# Antibody Fv variants against a Pseudoalteromonas orphan protein

Target, an orphan protein from Pseudoalteromonas: MKLLFYVVIFAVAAFSVNKYYLSGKIDSEALTVADVIASYPVNIFDFKQTMADYAHHLCYKNEDVLSSQNISARECVNNHDDRKSDCESRIFRLAPLNLKTKEEVIDYSKQYTQCTLPYKYIMG

Starting Fv, with VH and VL each numbered sequentially: VH: EVQLVQSGAEVKKPGESLKISCKGSGYTFTSRSIGWVRQMPGKGLEWMGIIGPDDSKIRYSPSFQGQVTISADKSITTAYLQWSSLKASDTAMYYCARVTFLGALEYWGQGTLVTVSS VL: DIVMTQTPLSSPVTLGQPASISCRSSQSVQDILGLNLLSWLQQRPGQPPRLLIYDADTRFSGVPDRFSGSGAGTDFTLKISRVEAEDVGVYYCMQNYKSPYTFGGGTKVEIK

Here is the predicted structure of the unmutated complex.
Amino acid sequence: MKLLFYVVIFAVAAFSVNKYYLSGKIDSEALTVADVIASYPVNIFDFKQTMADYAHHLCYKNEDVLSSQNISARECVNNHDDRKSDCESRIFRLAPLNLKTKEEVIDYSKQYTQCTLPYKYIMG
Amino acid sequence: EVQLVQSGAEVKKPGESLKISCKGSGYTFTSRSIGWVRQMPGKGLEWMGIIGPDDSKIRYSPSFQGQVTISADKSITTAYLQWSSLKASDTAMYYCARVTFLGALEYWGQGTLVTVSS
Amino acid sequence: DIVMTQTPLSSPVTLGQPASISCRSSQSVQDILGLNLLSWLQQRPGQPPRLLIYDADTRFSGVPDRFSGSGAGTDFTLKISRVEAEDVGVYYCMQNYKSPYTFGGGTKVEIK
């Protein structure tokens, strides 16, 4: 009787703590590039996904610039997707789990876009 | 052609539940987020929240957190906005919009007028 | 929350003349890579909003080139070079830099 009571109390407490912890982290995760890169520290896995989405946006935003280089926005996206794995391996090899400063986020962001989108004037 | 088609106008009484829909077509539904926007009669636009394309993650505006439920069913390419108990102050036009990766509202549904009166 | 302030509230314009709408944000909406995450929307009478400009200066597909956006950081401008009858409506700026995303109060463009 008493042992079962303690096991139930501990199980309820553990479940409640786990639910609270996961709920706070998962449900509050940023959904957009702006939210992720404005929220320090930034988890490296969320950052990588965010930068992929940012790169796709740049392909469509700069369609005219890319067209002058004989590259369509679709080709830009496809080439990004083909380079992504190799670029990530080189850039994030020693990256921390969390990017803690604005300077770190800027540095990794520039490296990522330069590696995956090696086109003239894509950034401006 | 990208299209967002919303469910028809609703006339409801306070305390009733309601679920309105936004069906996307002409694109890969899971590739873009869907946002919801309220426009009260004669007023401006209010961002209500956004639902993520693949994992159905949701971000609410603080003003709407706990007041509505945003959801999606990707098998029928449809997003939803839902009230468990409508109030007269919920009378408004409700729009869905497809969201760019950086958060701009690029393609809009035609709107769903919700009227809540005693 | 980022507060978006539009001026003027109403812009009566003679057909064929230019219109200029200002939007100011309470903090910078420029991202770390230099994009200004500000949009301009048009809502014609009885219609849903439509996107005109995104990233402060980039016209959305199908938007006439008489619409142009400019600005950076906190100060943004939408210009209509020659107002046409179909341009009557309410114009909103929106920041999509930081959640919750917020709109300006709107500027009504009308023919005088």
């Amino acid at each position: 009787m008493k042992l079962l009571f303690y096991v139930v109390i501990f199980a309820v407490a553990a479940f409640s703590v786990n639910k609270y912890y996961l709920s706070g982290k998962i449900d509050s995760e940023a959904l957009t590039v702006a939210d992720v890169i404005a929220s320090y520290p930034v988890n490296i896995f969320d950052f990588k996904q965010t930068m992929a989405d940012y790169a796709h946006h740049l392909c469509y935003k700069n369609e005219d610039v890319l067209s002058s280089q004989n590259i369509s926005a679709r080709e830009c996206v496809n080439n990004h997707d083909d380079r992504k794995s190799d670029c990530e391996s080189r850039i994030f090899r020693l990256a921390p789990l969390n990017l803690k400063t604005k300077e770190e986020v800027i540095d990794y962001s520039k490296q990522y876009t330069q590696c995956t989108l090696p086109y003239k004037y894509i950034m401006g | 052609e990208v299209q967002l088609v919303q469910s028809g106008a609703e006339v409801k009484k306070p305390g009733e539940s309601l679920k309105i829909s936004c069906k996307g077509s002409g694109y890969t539904f899971t590739s873009r987020s869907i946002g919801w926007v309220r426009q009260m009669p004669g007023k401006g636009l209010e961002w209500m929240g956004i639902i993520g394309p693949d994992d159905s993650k949701i971000r609410y505006s603080p003003s709407f957190q706990g007041q509505v439920t945003i959801s999606a069913d990707k098998s029928i390419t449809t997003a939803y906005l839902q009230w468990s108990s409508l109030k007269a102050s919920d009378t408004a036009m409700y729009y869905c919009a497809r969201v760019t990766f950086l958060g701009a509202l690029e393609y809009w549904g035609q709107g769903t007028l919700v009227t809540v009166s005693s | 929350d980022i507060v978006m302030t539009q001026t003027p509230l109403s812009s009566p314009v003679t057909l064929g003349q230019p219109a200029s709408i200002s939007c100011r944000s309470s903090q910078s909406v420029q991202d770390i890579l230099g994009l200004n995450l500000l949009s301009w929307l048009q809502q014609r009478p009885g219609q849903p909003p439509r996107l005109l400009i995104y990233d402060a200066d980039t016209r959305f597909s199908g938007v006439p080139d008489r619409f142009s956006g400019s600005g950076a950081g906190t100060d943004f401008t939408l210009k209509i070079s020659r107002v046409e009858a179909e341009d009557v409506g309410v114009y909103y700026c929106m920041q999509n830099y930081k959640s919750p995303y917020t709109f300006g109060g709107g500027t009504k463009v009308e023919i005088k």

All structures and binding changes described here were predicted by a computational model, and none was measured.

Variant 1. VH p.Arg59Phe + VL p.Leu35Glu changed both chains of the starting Fv, the first parent sequence. VH Arg59, in CDR-H2, had hydrogen-bonded to the backbone of target Glu29 and touched target Leu31, while VL Leu35, in CDR-L1, lay against target Tyr54 and Lys61. Predicted affinity fell sharply, and the pair was dropped. No reliable binding pose emerged. Losing a hydrogen-bond donor or putting a charge against an aromatic ring could each have been responsible.

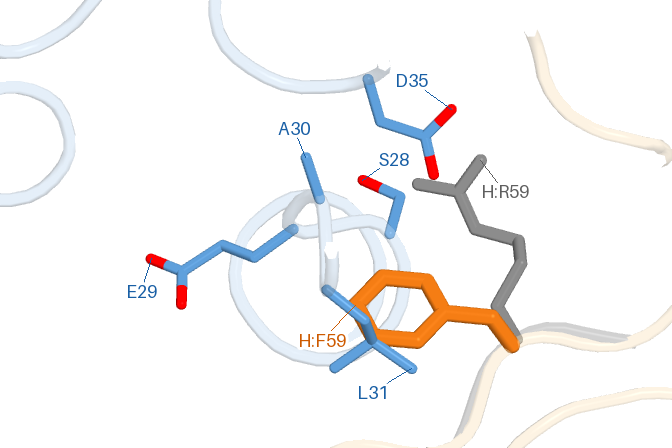
VH p.Arg59Phe near target Glu29, Leu31 and Asp35, with the old side chain in gray, the new one in orange and target residues in blue. Dashes in these pictures mark polar contacts in a single prediction; the description keeps to bonds found in a majority of the models.

Variant 2. VL p.Leu33Ile + VL p.Tyr54Leu altered a CDR-L1 leucine that touched target Tyr54 and Ser109, and a framework tyrosine that rested on target His57. The pair was predicted to destabilize the complex and was not kept. The new contacts were uncertain, but isoleucine branches closer to the backbone and may have fitted less well, and leucine offers histidine no aromatic face.

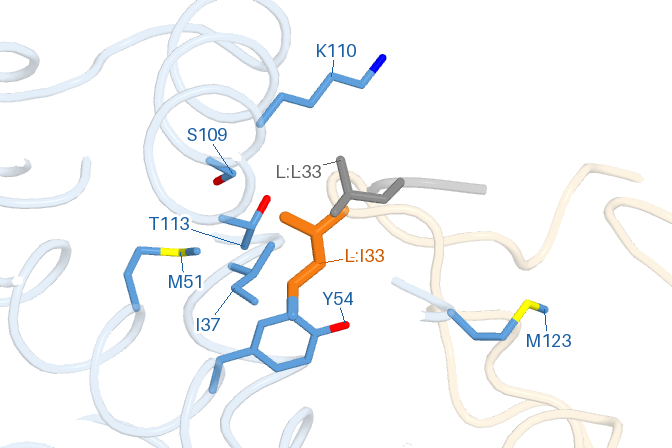
VL p.Leu33Ile among target Ile37, Met51, Tyr54 and Ser109.

Variant 3. VL p.Leu35Met + VL p.Asn96Leu replaced the leucine lying against target Tyr54 and Lys61 and a CDR-L3 asparagine that grazed target Ala34. This was expected to hurt badly, so the parent sequence stood. The Fv could not be placed with confidence. Methionine's flexibility or the loss of a polar group in CDR-L3 may have mattered.

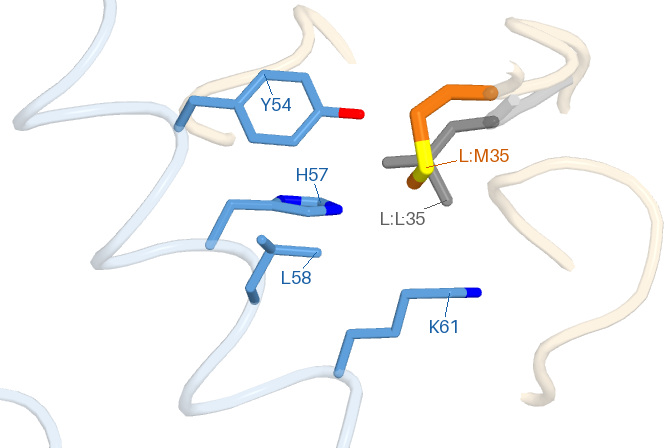
VL p.Leu35Met beside target Tyr54, His57, Leu58 and Lys61.

Variant 4. VH p.Ile58Thr + VH p.Phe101Pro changed a CDR-H2 residue in faint contact with target Leu31 and a CDR-H3 residue that leaned on target Asp53. Predicted affinity dropped steeply, and the variant was set aside. Without a dependable pose, the contacts could not show whether one mutation or their combination in this parent sequence was at fault.

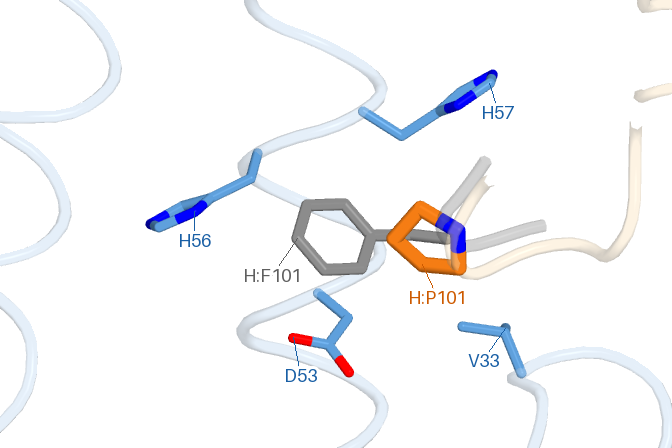
VH p.Phe101Pro with target Val33, Asp53, His56 and His57.

Variant 5. VL p.Leu33Phe + VL p.Leu35Ile exchanged the two CDR-L1 leucines that met target Tyr54, the first also touching target Ser109 and the second target Lys61. The variant was expected to hurt binding and was discarded. Its binding geometry remained unsettled. Both replacements were hydrophobic, which suggested that side-chain shape also mattered at one or both positions.

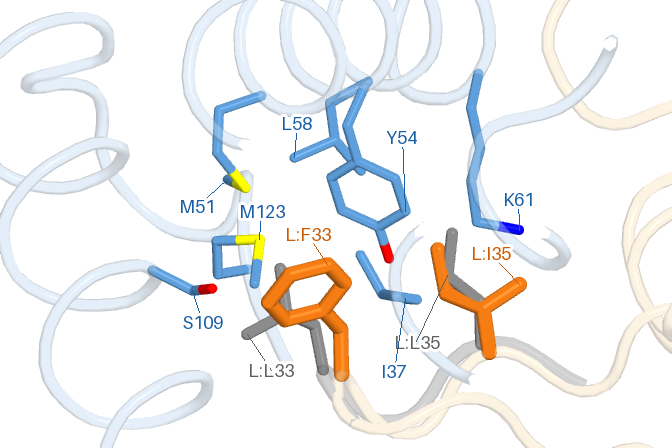
VL p.Leu33Phe + VL p.Leu35Ile around target Tyr54, Lys61 and Ser109.

Variant 6. VH p.Gly52Ser + VH p.Ala104Ile enlarged two small residues. The CDR-H2 glycine had only brushed target Leu31, and the CDR-H3 alanine had no consistent target contact. Predicted affinity rose, and this became the parent sequence. VH Ser52 made no lasting contact, and VH Ile104 just reached target His57. Elsewhere, VH Lys57 settled against target Glu29, while VL Tyr101 lost its hydrogen bond to target Thr32. These contacts did not readily explain the gain, which may have come from altered loop conformations.

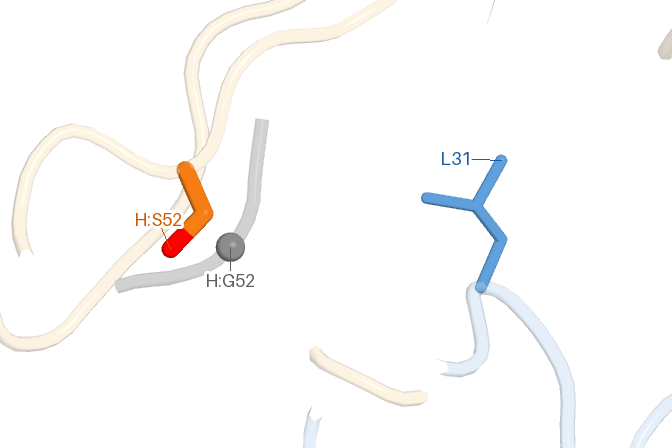
VH p.Gly52Ser next to target Leu31.

Variant 7. VL p.Leu33Tyr replaced a leucine that now sat against target Met51, Tyr54 and Ser109. It was predicted to destabilize the complex severely and was rejected. No trustworthy pose was obtained. Tyrosine's rigid ring and hydroxyl were probably too bulky or too polar for this largely hydrophobic patch.

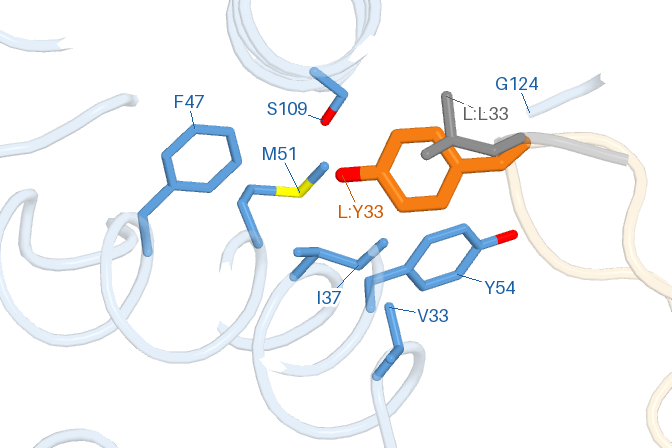
VL p.Leu33Tyr among target Ile37, Phe47, Met51, Tyr54 and Ser109.

Variant 8. VH p.Ile50Trp changed a CDR-H2 residue that by this point made only marginal contact with target Leu31. Predicted affinity rose greatly, and the mutation was carried forward. VH Trp50 hydrogen-bonded to the backbone of target Ala30 and lay against target Thr32. The indole probably suited this target loop because it combines a broad surface with an NH donor, which isoleucine's side chain lacks. VL Leu35 also gained contact with target Gly124, and VL Tyr101 formed a hydrogen bond to target Asp35. In exchange, target Tyr54 lost its contact with VH Leu102 and its hydrogen bond with VL Asp31.

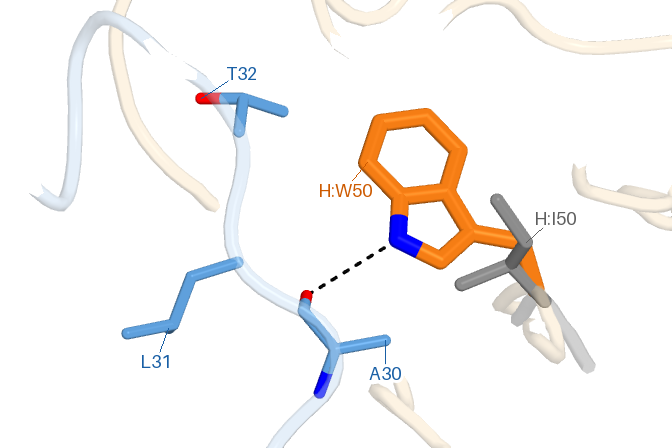
VH p.Ile50Trp alongside target Ala30, Leu31 and Thr32.

Variant 9. VL p.Asp55Trp replaced a CDR-L2 aspartate that hydrogen-bonded to target His57 and formed a salt bridge with target Lys61. The mutation was expected to hurt greatly and was not retained. Its contacts could not be assigned. Tryptophan cannot form that salt bridge, and its bulk may also have crowded the target helix.

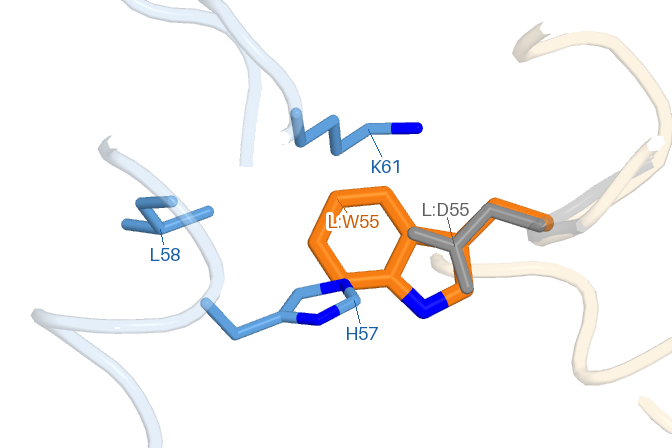
VL p.Asp55Trp facing target His57, Leu58 and Lys61.

Variant 10. VH p.Leu102Asn + VL p.Tyr54Phe altered two residues in contact with target His57, of which the CDR-H3 leucine also touched target Val33. A large fall in predicted affinity left the parent sequence unchanged. The modelled pose was unreliable. A polar amide may have been a poor partner for the valine, or the tyrosine hydroxyl may have been needed, but the effects could not be separated.

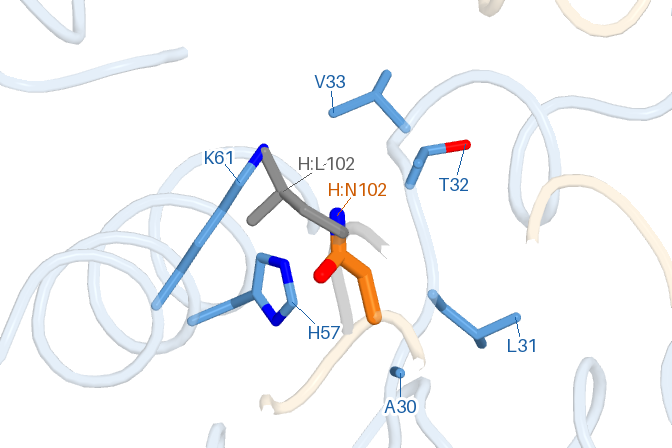
VH p.Leu102Asn with target Thr32, Val33 and His57.

Variant 11. VH p.Phe101Pro + VL p.Tyr97Leu changed both CDR3 loops. VH Phe101 had rested on target Asp53 and shared a backbone-to-backbone hydrogen bond with target Val33, while VL Tyr97 skimmed target Ala34 and Asp35. The pair was predicted to stabilize the complex and entered the parent sequence. Both new residues kept those contacts, and VL Leu33 additionally reached target Ile106. Proline may have stiffened CDR-H3 while leaving its carbonyl free to accept the hydrogen bond, although neither mutation was tested alone. The same proline had appeared in variant 4 with another partner mutation and an earlier parent sequence, so that result had not ruled it out.

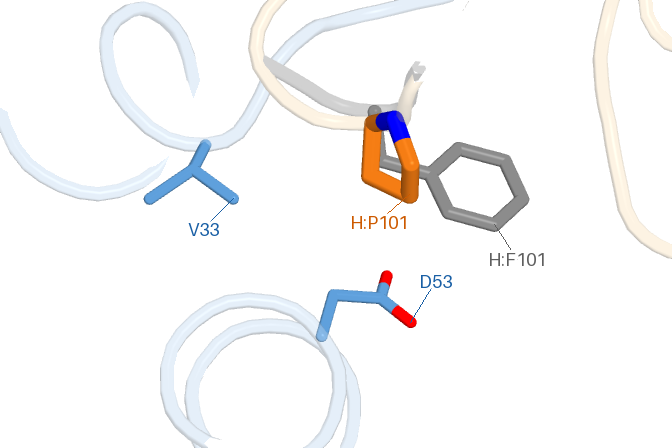
VH p.Phe101Pro beside target Val33 and Asp53.

Variant 12. VL p.Asp55Asn substituted an amide for the carboxylate that engaged target His57 and Lys61. Predicted affinity fell steeply, and the aspartate stayed. No convincing pose was found. Asparagine is about the same size and can still form hydrogen bonds, so this result and variant 9 together pointed to a need for the negative charge.

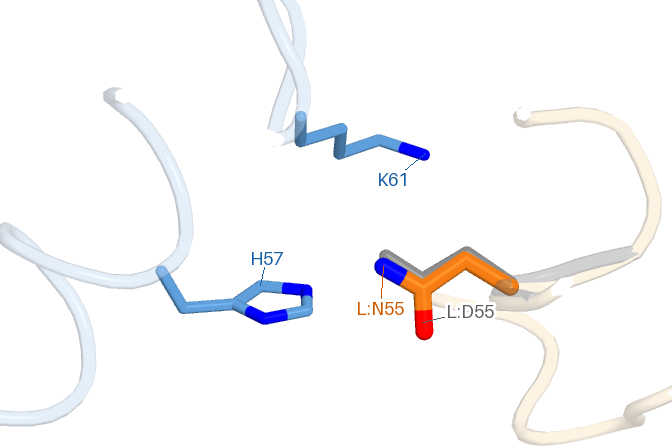
VL p.Asp55Asn opposite target His57 and Lys61.

Variant 13. VL p.Leu33Asp changed the leucine now surrounded by target Ile37, Tyr54, Ile106 and Ser109. It was predicted to destabilize the complex strongly and was dropped. Although the new contacts were unclear, aspartate probably filled less of the space and paid a high price for shedding water among mostly nonpolar neighbors.

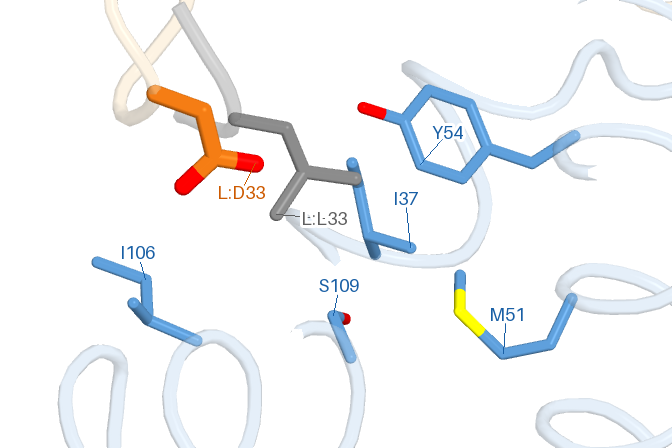
VL p.Leu33Asp among target Ile37, Tyr54, Ile106 and Ser109.

Variant 14. VL p.Leu33Ile, this time alone, put an isomer in place of the leucine touching target Ile37, Tyr54, Ile106 and Ser109. It was expected to hurt severely, and leucine was retained. The Fv had no well-defined placement. Since size and hydrophobicity hardly changed, the likely cause was branching near the backbone, which could have disturbed the fit or the shape of CDR-L1.

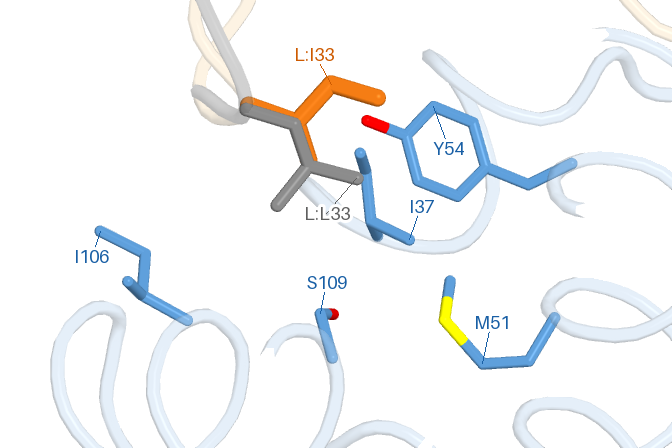
VL p.Leu33Ile near target Ile37, Met51, Tyr54 and Ile106.

Variant 15. VH p.Arg59Met + VL p.Leu35Phe replaced an arginine that now formed salt bridges with target Glu29 and Asp35, and a leucine touching target Tyr54, Lys61 and Gly124. Predicted affinity fell far below that of the parent sequence, and neither mutation was kept. The pose was too uncertain to interpret. Methionine cannot pair with the two carboxylates, and phenylalanine may have been too large, so either could have caused the loss.

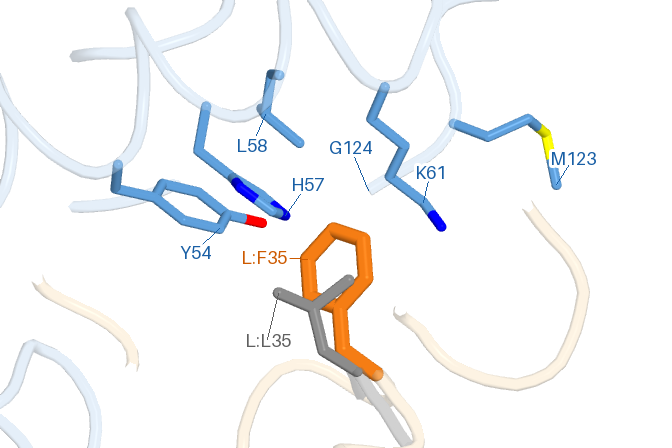
VL p.Leu35Phe with target Tyr54, Lys61 and Gly124.

Variant 16. VH p.Ile58Trp + VL p.Ile32Glu exchanged two isoleucines. VH Ile58 had shared a backbone hydrogen bond with target Ala30, and VL Ile32, in CDR-L1, had nestled against target Ile37, Lys102 and Val105. The pair was predicted to destabilize the complex greatly and was rejected. No credible pose resulted. Glutamate may have been ill suited to the hydrophobic residues despite the nearby lysine, or tryptophan may have distorted the backbone pairing.

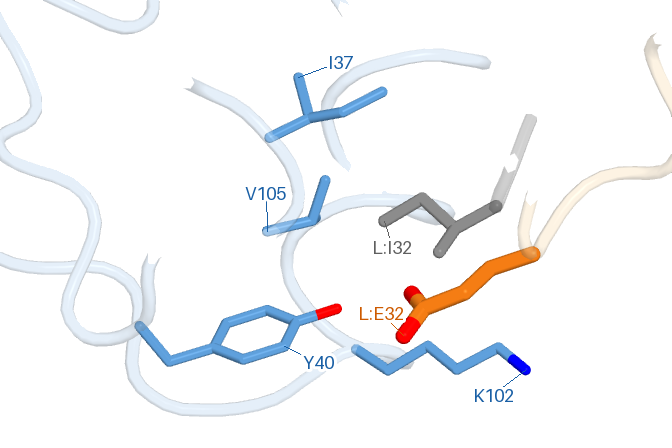
VL p.Ile32Glu beside target Ile37, Tyr40, Lys102 and Val105.

The best design of the series was variant 11, which carried VH p.Ile50Trp + VH p.Gly52Ser + VH p.Phe101Pro + VH p.Ala104Ile + VL p.Tyr97Leu. Its predicted affinity was far above that of the starting Fv, and its interface was modelled with confidence.

Final sequence: VH: EVQLVQSGAEVKKPGESLKISCKGSGYTFTSRSIGWVRQMPGKGLEWMGWISPDDSKIRYSPSFQGQVTISADKSITTAYLQWSSLKASDTAMYYCARVTPLGILEYWGQGTLVTVSS VL: DIVMTQTPLSSPVTLGQPASISCRSSQSVQDILGLNLLSWLQQRPGQPPRLLIYDADTRFSGVPDRFSGSGAGTDFTLKISRVEAEDVGVYYCMQNLKSPYTFGGGTKVEIK

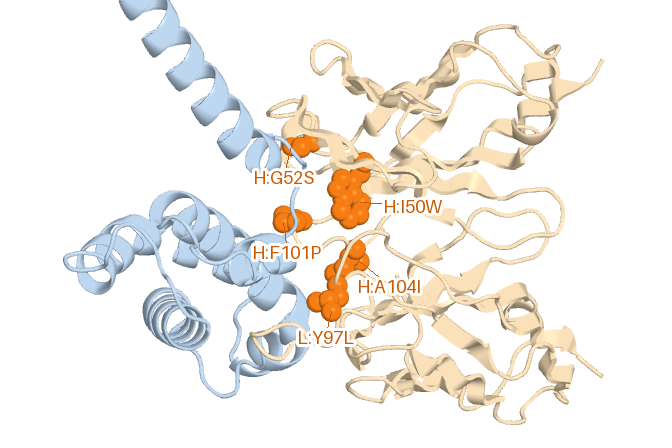
The whole final complex, with the target in pale blue, the Fv in pale orange and side chains that differ from the start as orange spheres.

Against this target, the predictions favored a binder that engaged three areas. Along target Asp27 to Asp35, they favored hydrogen bonds to the backbone, supplied by VH Trp50, Lys57 and Ile58. Tryptophan at VH position 50 gave the only predicted gain traceable to one mutation. The positive VH Arg59 paired with target Glu29 and Asp35, and VL Tyr101 hydrogen-bonded to the latter. VH Pro101 and Leu102 linked target Val33 to the helix bearing target Asp53 and His57.

On the helical patch around target Ile37, Tyr54, Val105 and Ile106, the predictions favored the aliphatic side chains of VL Ile32, Leu33 and Leu35. The evidence was firmest for leucine at VL position 33, where tyrosine, aspartate and even isoleucine each lowered predicted affinity sharply. The other two positions, like VH Arg59 and Leu102, were changed only in double mutants, so their preferences were less certain.

At target His57 and Lys61, the predictions favored a negative charge, above all from VL Asp55, supported by VL Tyr54, Asp57 and Thr58. Overall, they argued against neutralizing salt bridges and against putting charges or aromatic rings in place of the aliphatic CDR-L1 contacts. They favored keeping those residues while adding surface and a hydrogen-bond donor where the binder had met the target loop only loosely.